Mutations in a minibinder against rat C-X-C motif chemokine 5

The target is C-X-C motif chemokine 5 from Rattus norvegicus: APFSAMVATELRCVCLTLAPRINPKMIANLEVIPAGPHCPKVEVIAKLKNQKDNVCLDPQAPLIKKVIQKILGSENKKTKRNALALVRSASTQ

The starting binder is: MRVRVTARPIGGGRRREIEDLTPREIRELFEFMLGYPENRERLRRRNPRLARLASQYRFTFDIEDDD

This is the structural model for those sequences.
Amino acid sequence: APFSAMVATELRCVCLTLAPRINPKMIANLEVIPAGPHCPKVEVIAKLKNQKDNVCLDPQAPLIKKVIQKILGSENKKTKRNALALVRSASTQ
Amino acid sequence: MRVRVTARPIGGGRRREIEDLTPREIRELFEFMLGYPENRERLRRRNPRLARLASQYRFTFDIEDDD
């Protein structure tokens, strides 16, 4: 129905509860929804490999940093080598 | 590492895959989306096109778990 029930759903956040702890290796994908008219806060939604249901992560909890490190952070082994310093040393860190 | 990034406009519309992102840019995009203030200016400086997209799209990060 396109009426008040649909509008209320779109005007509300997707996440009602936040999962306190998950194994980052079980994450199949992450969706990040920026704050907007429907929800004033950023939402992070994780789909787990062995579950149909999505879980929501607190964007400010320590768990997010572990997710970033284990899933998104493996690139820096090469970017910090001094052997290629002429090209990369212009970067900070 | 195998992370595929897809963007969807917040108001609806065609989704698009964002290609040619380095692992560093993917991390910076994710951190930008979380709203960390220090990372916001960094992404704008390093990849202005991506920073514009990050304010108008929601992003899905598909993770390929293949050792």

All structures and binding changes here are computed predictions, not laboratory measurements.

Would you keep or drop a binder variant carrying p.Arg24Lys, p.Asp62Gln and p.Asp65Ser? Drop it; predicted binding suffers badly. In the starting binder, Asp62 on the second strand hydrogen-bonds to target Asn29, loop residue Asp65 forms a salt bridge with target Lys49, and Arg24 on the first helix grazes target Glu75. The variant cannot be placed reliably on the target. Losing the acidic side chains may be responsible, but no mutation is tested alone.

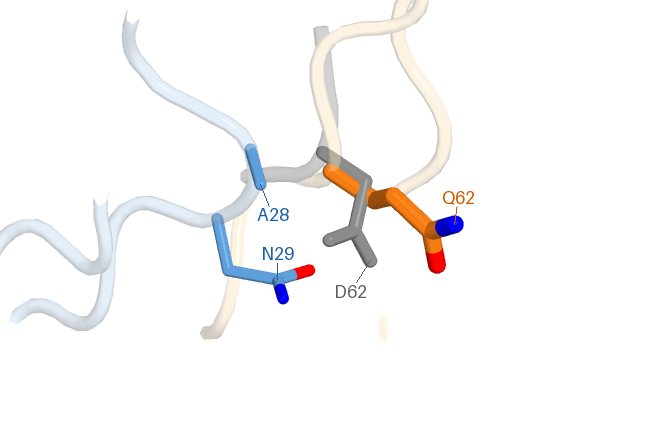
The p.Asp62Gln site, with the old binder overlaid on the new pose, shows the old side chain in gray, the new in orange, and target Ala28 and Asn29 in blue. In every panel, a dashed line is a polar contact in that particular model; the text follows the consensus of the predictions, so the two can differ.

Gain, loss or no change from p.Phe59Ile? A slight predicted gain, making this variant the incumbent, or best design so far. Before and after, this second-strand position forms a backbone hydrogen bond with target Val32, although the binder's pose shifts. Isoleucine branches at its beta carbon and favors extended strands, which may suit this pairing.

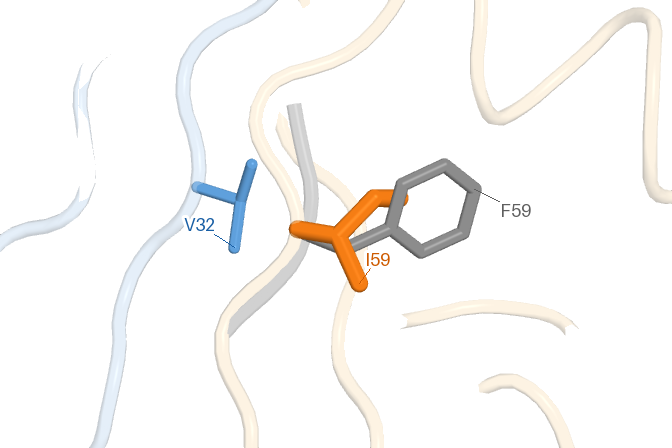
The p.Phe59Ile site is shown with target Val32.

Would p.Ile59Tyr make the binder better? Probably not; predicted binding is worse, so Ile59 stays. The backbone bond to target Val32 survives, but binder Arg58 loses its salt bridge to target Glu31, and binder Thr60 and Ile10 leave target Asn29 and Pro34, respectively. New contacts with target Arg88 and Ser91 apparently do not compensate. As with phenylalanine, a bulky ring may seat the strand less well.

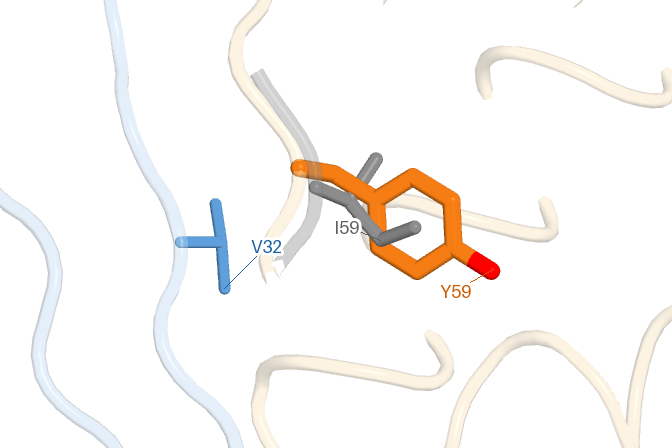
The p.Ile59Tyr site appears beside target Val32, with the old binder overlaid on the new pose.

How does a variant with p.Arg27Leu, p.Tyr36Ser and p.Ile59Val compare with the incumbent? It is predicted to underperform slightly and is set aside. First-helix position 27 switches from target Ile68 to Leu72, while binder Val59 keeps the backbone bond. Loop residue Ser36 lacks the tyrosine's light contacts with target Pro59, Ile64 and Lys65. Smaller side chains may cover the target less well, though their separate effects are unknown.

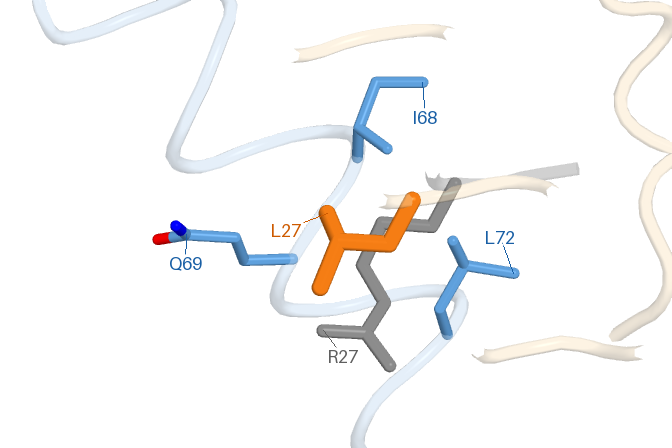
The p.Arg27Leu site is shown with target Ile68, Gln69 and Leu72.

In short, what is the expected effect of p.Arg58Trp? It is expected to diminish binding, so Arg58 stays. This second-strand arginine lies against target Glu31 and Ile33 and forms a salt bridge with the glutamate. Tryptophan retains only the Ile33 contact, and binder Ile10 and Met33 lose touch with target Pro34. A neutral ring probably cannot replace a positive charge beside this acidic residue.

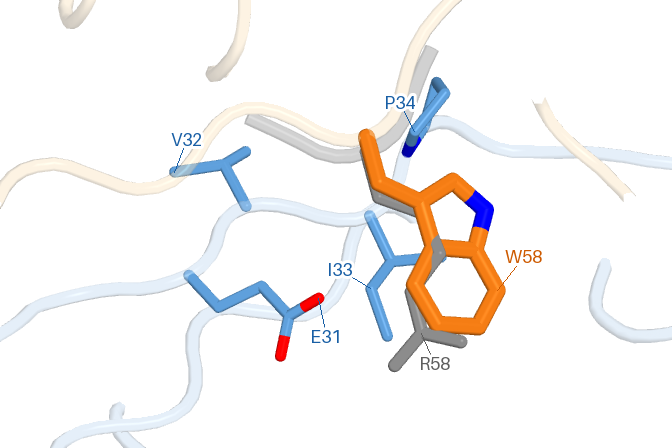
The p.Arg58Trp site is shown with target Glu31, Val32, Ile33 and Pro34.

Is there any reason to worry about p.Pro23Ala? No, predicted binding is about the same, and the incumbent stands. Pro23, in the binder's first helix, only brushes target Leu72, and alanine makes no lasting contact. Elsewhere, contacts form with target Arg81 and Ser74 while others with Pro34 and Ile27 lapse. The proline seems to contribute little in this design.

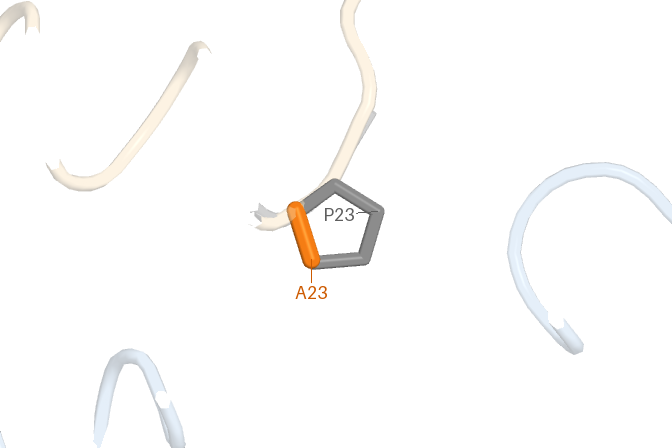
The p.Pro23Ala site appears with the old binder overlaid on the new pose and no target residue near enough to draw.

Would you keep or drop the variant with p.Met1Ile, p.Val3Met and p.Leu34Asp? Drop it; modelled binding suffers. Binder position 1 loosens its contact with target Ile71, while position 3 on the first strand still meets target Leu72. First-helix Leu34 rests against target Pro59 and Ile64, whereas aspartate instead makes a backbone hydrogen bond with target Gln60. Placing a charge on a nonpolar patch is a plausible cost, although the other mutations may contribute.

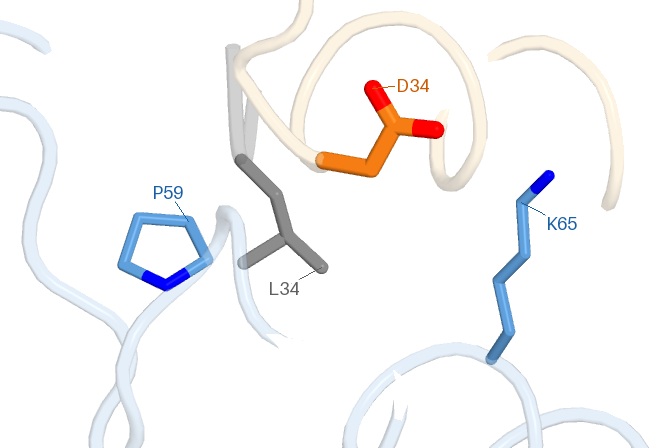
The p.Leu34Asp site appears beside target Pro59 and Lys65, with the old binder overlaid on the new pose.

Gain, loss or no change from p.Met1Pro with p.Phe61Tyr? A slight computed gain, and both are carried forward. Binder Pro1 only skims target Ile71, against which methionine packs. On the second strand, Tyr61 preserves phenylalanine's backbone bond with target Leu30 and its packing against Leu30 and Val32. These contacts do not explain the improvement.

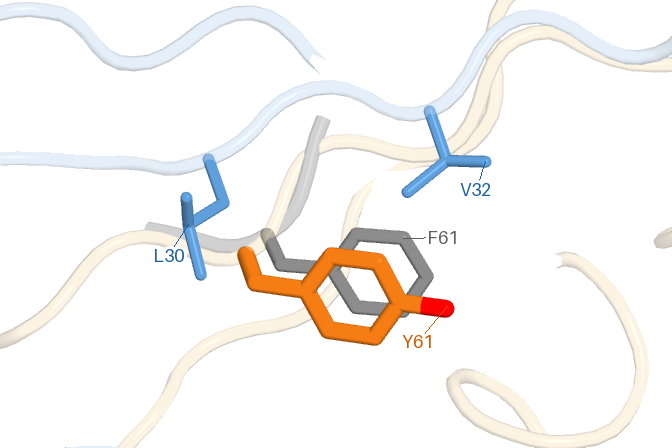
The p.Phe61Tyr site is shown with target Leu30 and Val32.

Would p.Val3Ile, p.Ile10Leu and p.Ile26Lys make the binder better? Probably, yes; predicted binding improves slightly, and all three enter the incumbent. Where binder Val3 meets only target Leu72, isoleucine also reaches Ile71 and Glu75 and hydrogen-bonds to the latter through its backbone. Loop position 10 stays against target Pro34. First-helix position 26 trades a faint contact with target Leu72 for packing and a salt bridge with Glu75. Both broader packing and charge pairing could help.

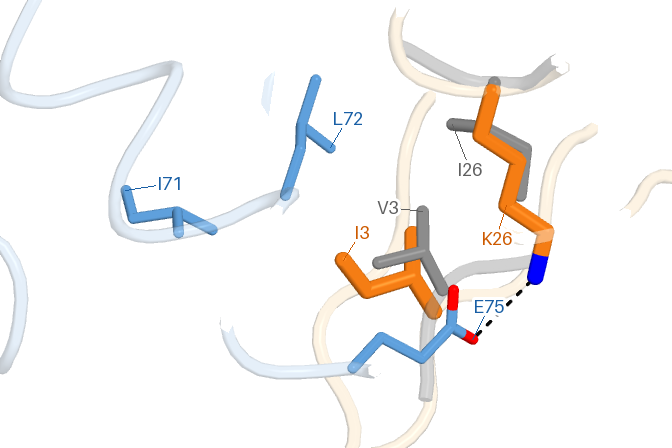
The p.Val3Ile and p.Ile26Lys sites are shown with target Ile71, Leu72 and Glu75.

How does the p.Arg14Pro variant compare with the incumbent? It is predicted roughly to match it and is not adopted. Neither residue at this binder loop position holds a steady contact with the target, which may explain the indifference. Small changes elsewhere, including binder Arg2 approaching the similarly charged target Lys80, have no evident net effect.

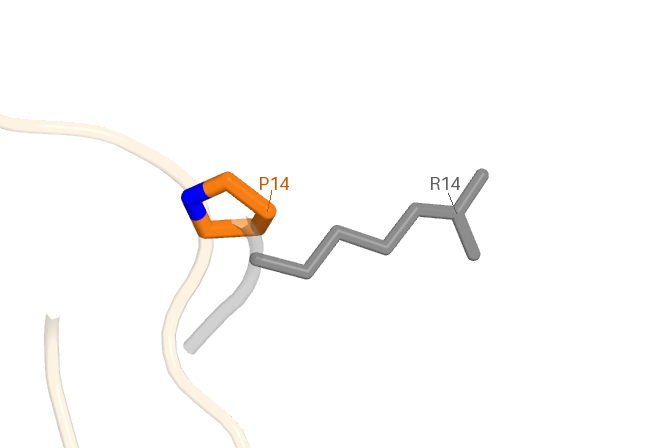
The p.Arg14Pro site is shown with no target residue near enough to draw.

Briefly, what should be expected from p.Arg27Leu alone? Essentially no effect on predicted binding, so the incumbent is unchanged. Both side chains lie against target Leu72, and leucine also meets Gln69. Binder Glu31 gains a hydrogen bond to that glutamine, while binder Ile3 loses contact with target Ile71. Position 27 appears not to need its charge here, perhaps because a hydrocarbon surface is enough.

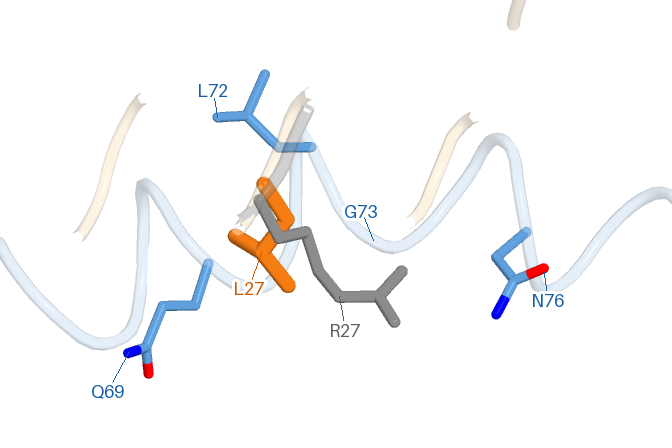
The p.Arg27Leu site is shown with target Gln69, Leu72, Gly73 and Asn76.

Is there any reason to worry about combining p.Arg2Lys, p.Lys26Arg, p.Ile59Tyr and p.Thr60Ser? Yes, binding is predicted to worsen, and the variant is dropped. The pose shifts, and first-strand position 2 goes from grazing target Glu75 to sitting near the like charge of Lys78. Binder Arg26 hydrogen-bonds to the target backbone at Leu72 and Ser74 but lacks lysine's salt bridge. Binder Tyr59 loses the backbone bond with target Val32, and position 60 moves from target Asn29 to Glu31. Disturbed strand pairing is one possible cause, consistent with tyrosine's earlier result.

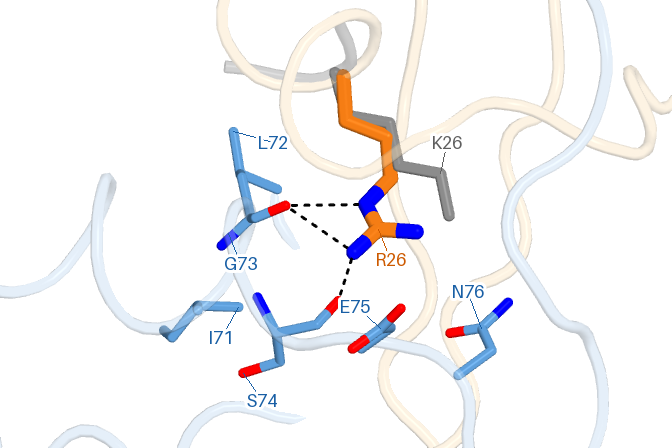
The p.Lys26Arg site appears beside target Ile71 through Asn76, with the old binder overlaid on the new pose.

Would you keep or drop the variant with p.Arg2Lys, p.Ile3Val, p.Ile59Phe and p.Tyr61Phe? Drop it; predicted binding weakens. Binder position 2 loses its faint contact with target Glu75, and Val3 retains only target Leu72. Binder Phe59 and Phe61 keep their backbone bonds, but position 61 no longer packs against target Val32 and Leu72. The salt bridge from binder Lys26 also disappears. Three of these mutations undo adopted changes, so the loss fits the earlier gains without singling out a cause.

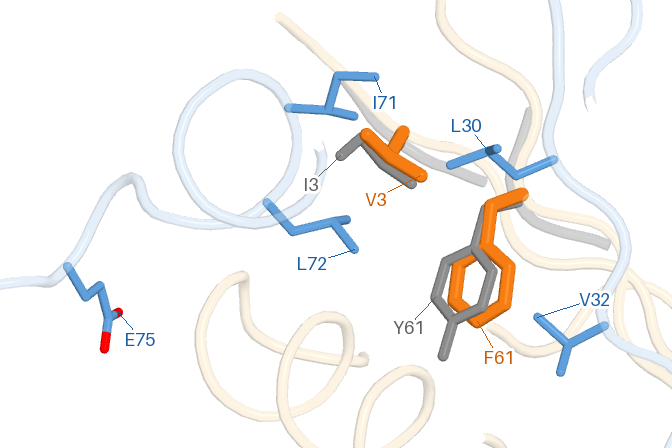
The p.Tyr61Phe and p.Ile3Val sites are shown with target Leu30, Val32, Ile71, Leu72 and Glu75.

Gain, loss or no change from p.Arg27Met, p.Phe32Leu, p.Leu34Ile and p.Ser55Arg? A slight predicted gain, and this variant becomes the incumbent. Binder Met27 keeps the contact with target Leu72 and adds Gln69, while binder Ile34 keeps target Pro59 and adds Val42 and Val44. First-helix position 32 still has no stable contact, and third-helix position 55 still just brushes target Pro34. A closer nonpolar fit at position 34 is plausible, but no variant isolates it.

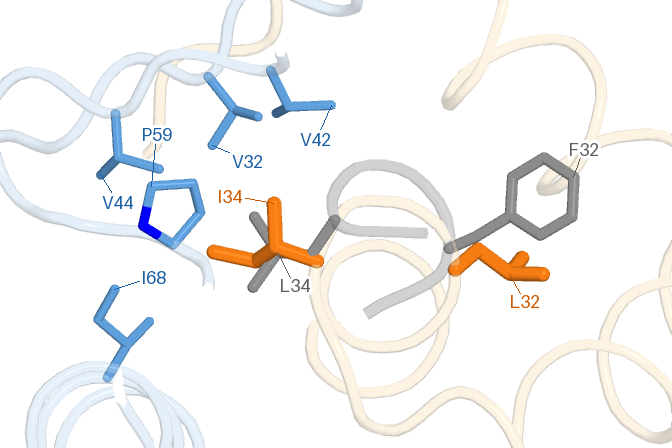
The p.Leu34Ile and p.Phe32Leu sites are shown with target Val32, Val42, Val44, Pro59 and Ile68.

Would p.Phe30Met make the binder better? Probably, yes; modelled binding improves slightly, and Met30 is kept. This first-helix position holds on to target Ile68 and Leu72 while exchanging Gln69 for Val32. Binder Met33 regains target Pro34, and binder Tyr36 hydrogen-bonds to the backbone of target Pro59, although binder Ile34 loses target Val44. Flexible methionine may fit between the target's strand and helix more easily than a rigid ring.

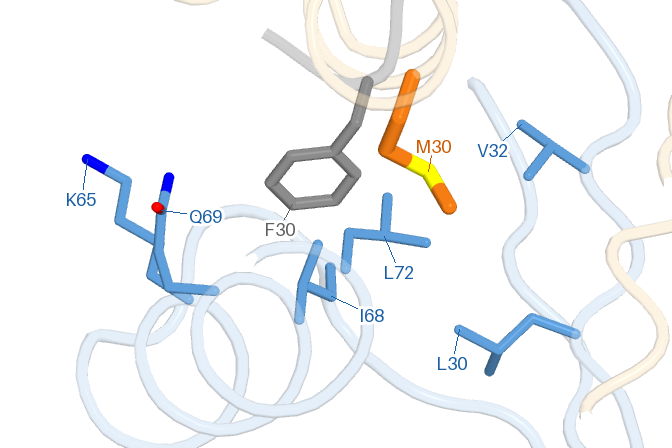
The p.Phe30Met site is shown with target Leu30, Val32, Lys65, Ile68, Gln69 and Leu72.

How does a variant with p.Arg58Tyr, p.Ile59Leu, p.Tyr61Ile and p.Ile63Phe compare with the incumbent? It is predicted to underperform by a wide margin and is discarded. These second-strand mutations preserve the backbone bonds, but binder Tyr58 lacks the salt bridge to target Glu31. Binder Ile61 packs against target Leu30 in place of Val32 and Leu72, while binder Phe63 keeps target Ile27 and Ile71 and spreads onto Asn29 and Leu30. Binder Ile3 also loses contacts with the target helix. Backbone pairing seems insufficient without suitable side chains.

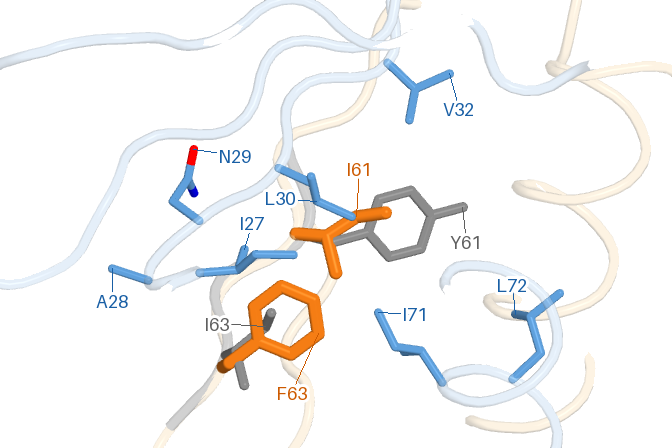
The p.Ile63Phe and p.Tyr61Ile sites are shown with target Ile27 through Leu30, Val32, Ile71 and Leu72.

The best design overall is the incumbent that emerges from p.Phe30Met: PRIRVTARPLGGGRRREIEDLTPREKMELMELMIGYPENRERLRRRNPRLARLARQYRITYDIEDDD

It also carries p.Met1Pro, p.Val3Ile, p.Ile10Leu, p.Ile26Lys, p.Arg27Met, p.Phe32Leu, p.Leu34Ile, p.Ser55Arg, p.Phe59Ile and p.Phe61Tyr. The slight gains add up to a large predicted improvement over the start, with a confidently modelled interface.

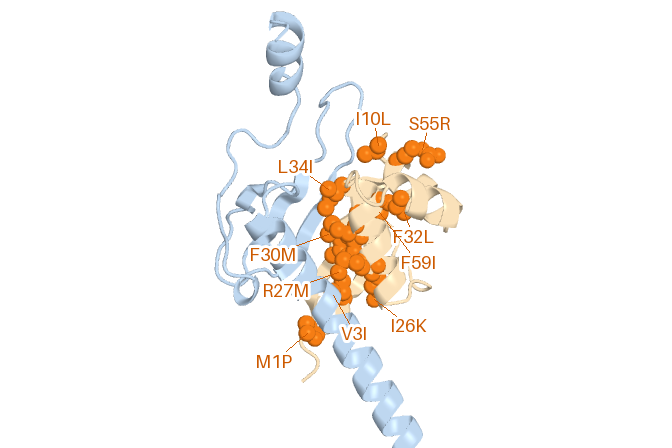
The final complex shows the target in pale blue and the binder in pale orange, with side chains that differ from the start as orange spheres.

What does this target want from a binder? The predictions favor a strand whose positions 59, 61 and 63 pair with the backbone of target Val32, Leu30 and Ala28. Along it they favor positive Arg58 opposite target Glu31, and isoleucine over an aromatic ring at 59. Binder Tyr61 and Ile63 supply aromatic and aliphatic packing, though they are tested only in combinations.

The predictions also favor nonpolar binder side chains over the target's hydrophobic surface: Ile3 against Ile71 and Leu72, flexible Met30 against Val32, Ile68 and Leu72, and Ile34 against Pro59. Alongside them, binder Lys26 offers a positive charge to target Glu75. Of these, only Met30 is tested alone. The models disfavor tryptophan at 58 and tyrosine at 59. Combined mutations also suggest avoiding an acid at 34, removal of the acids at 62 and 65, and wholesale replacement of the pairing strand's side chains.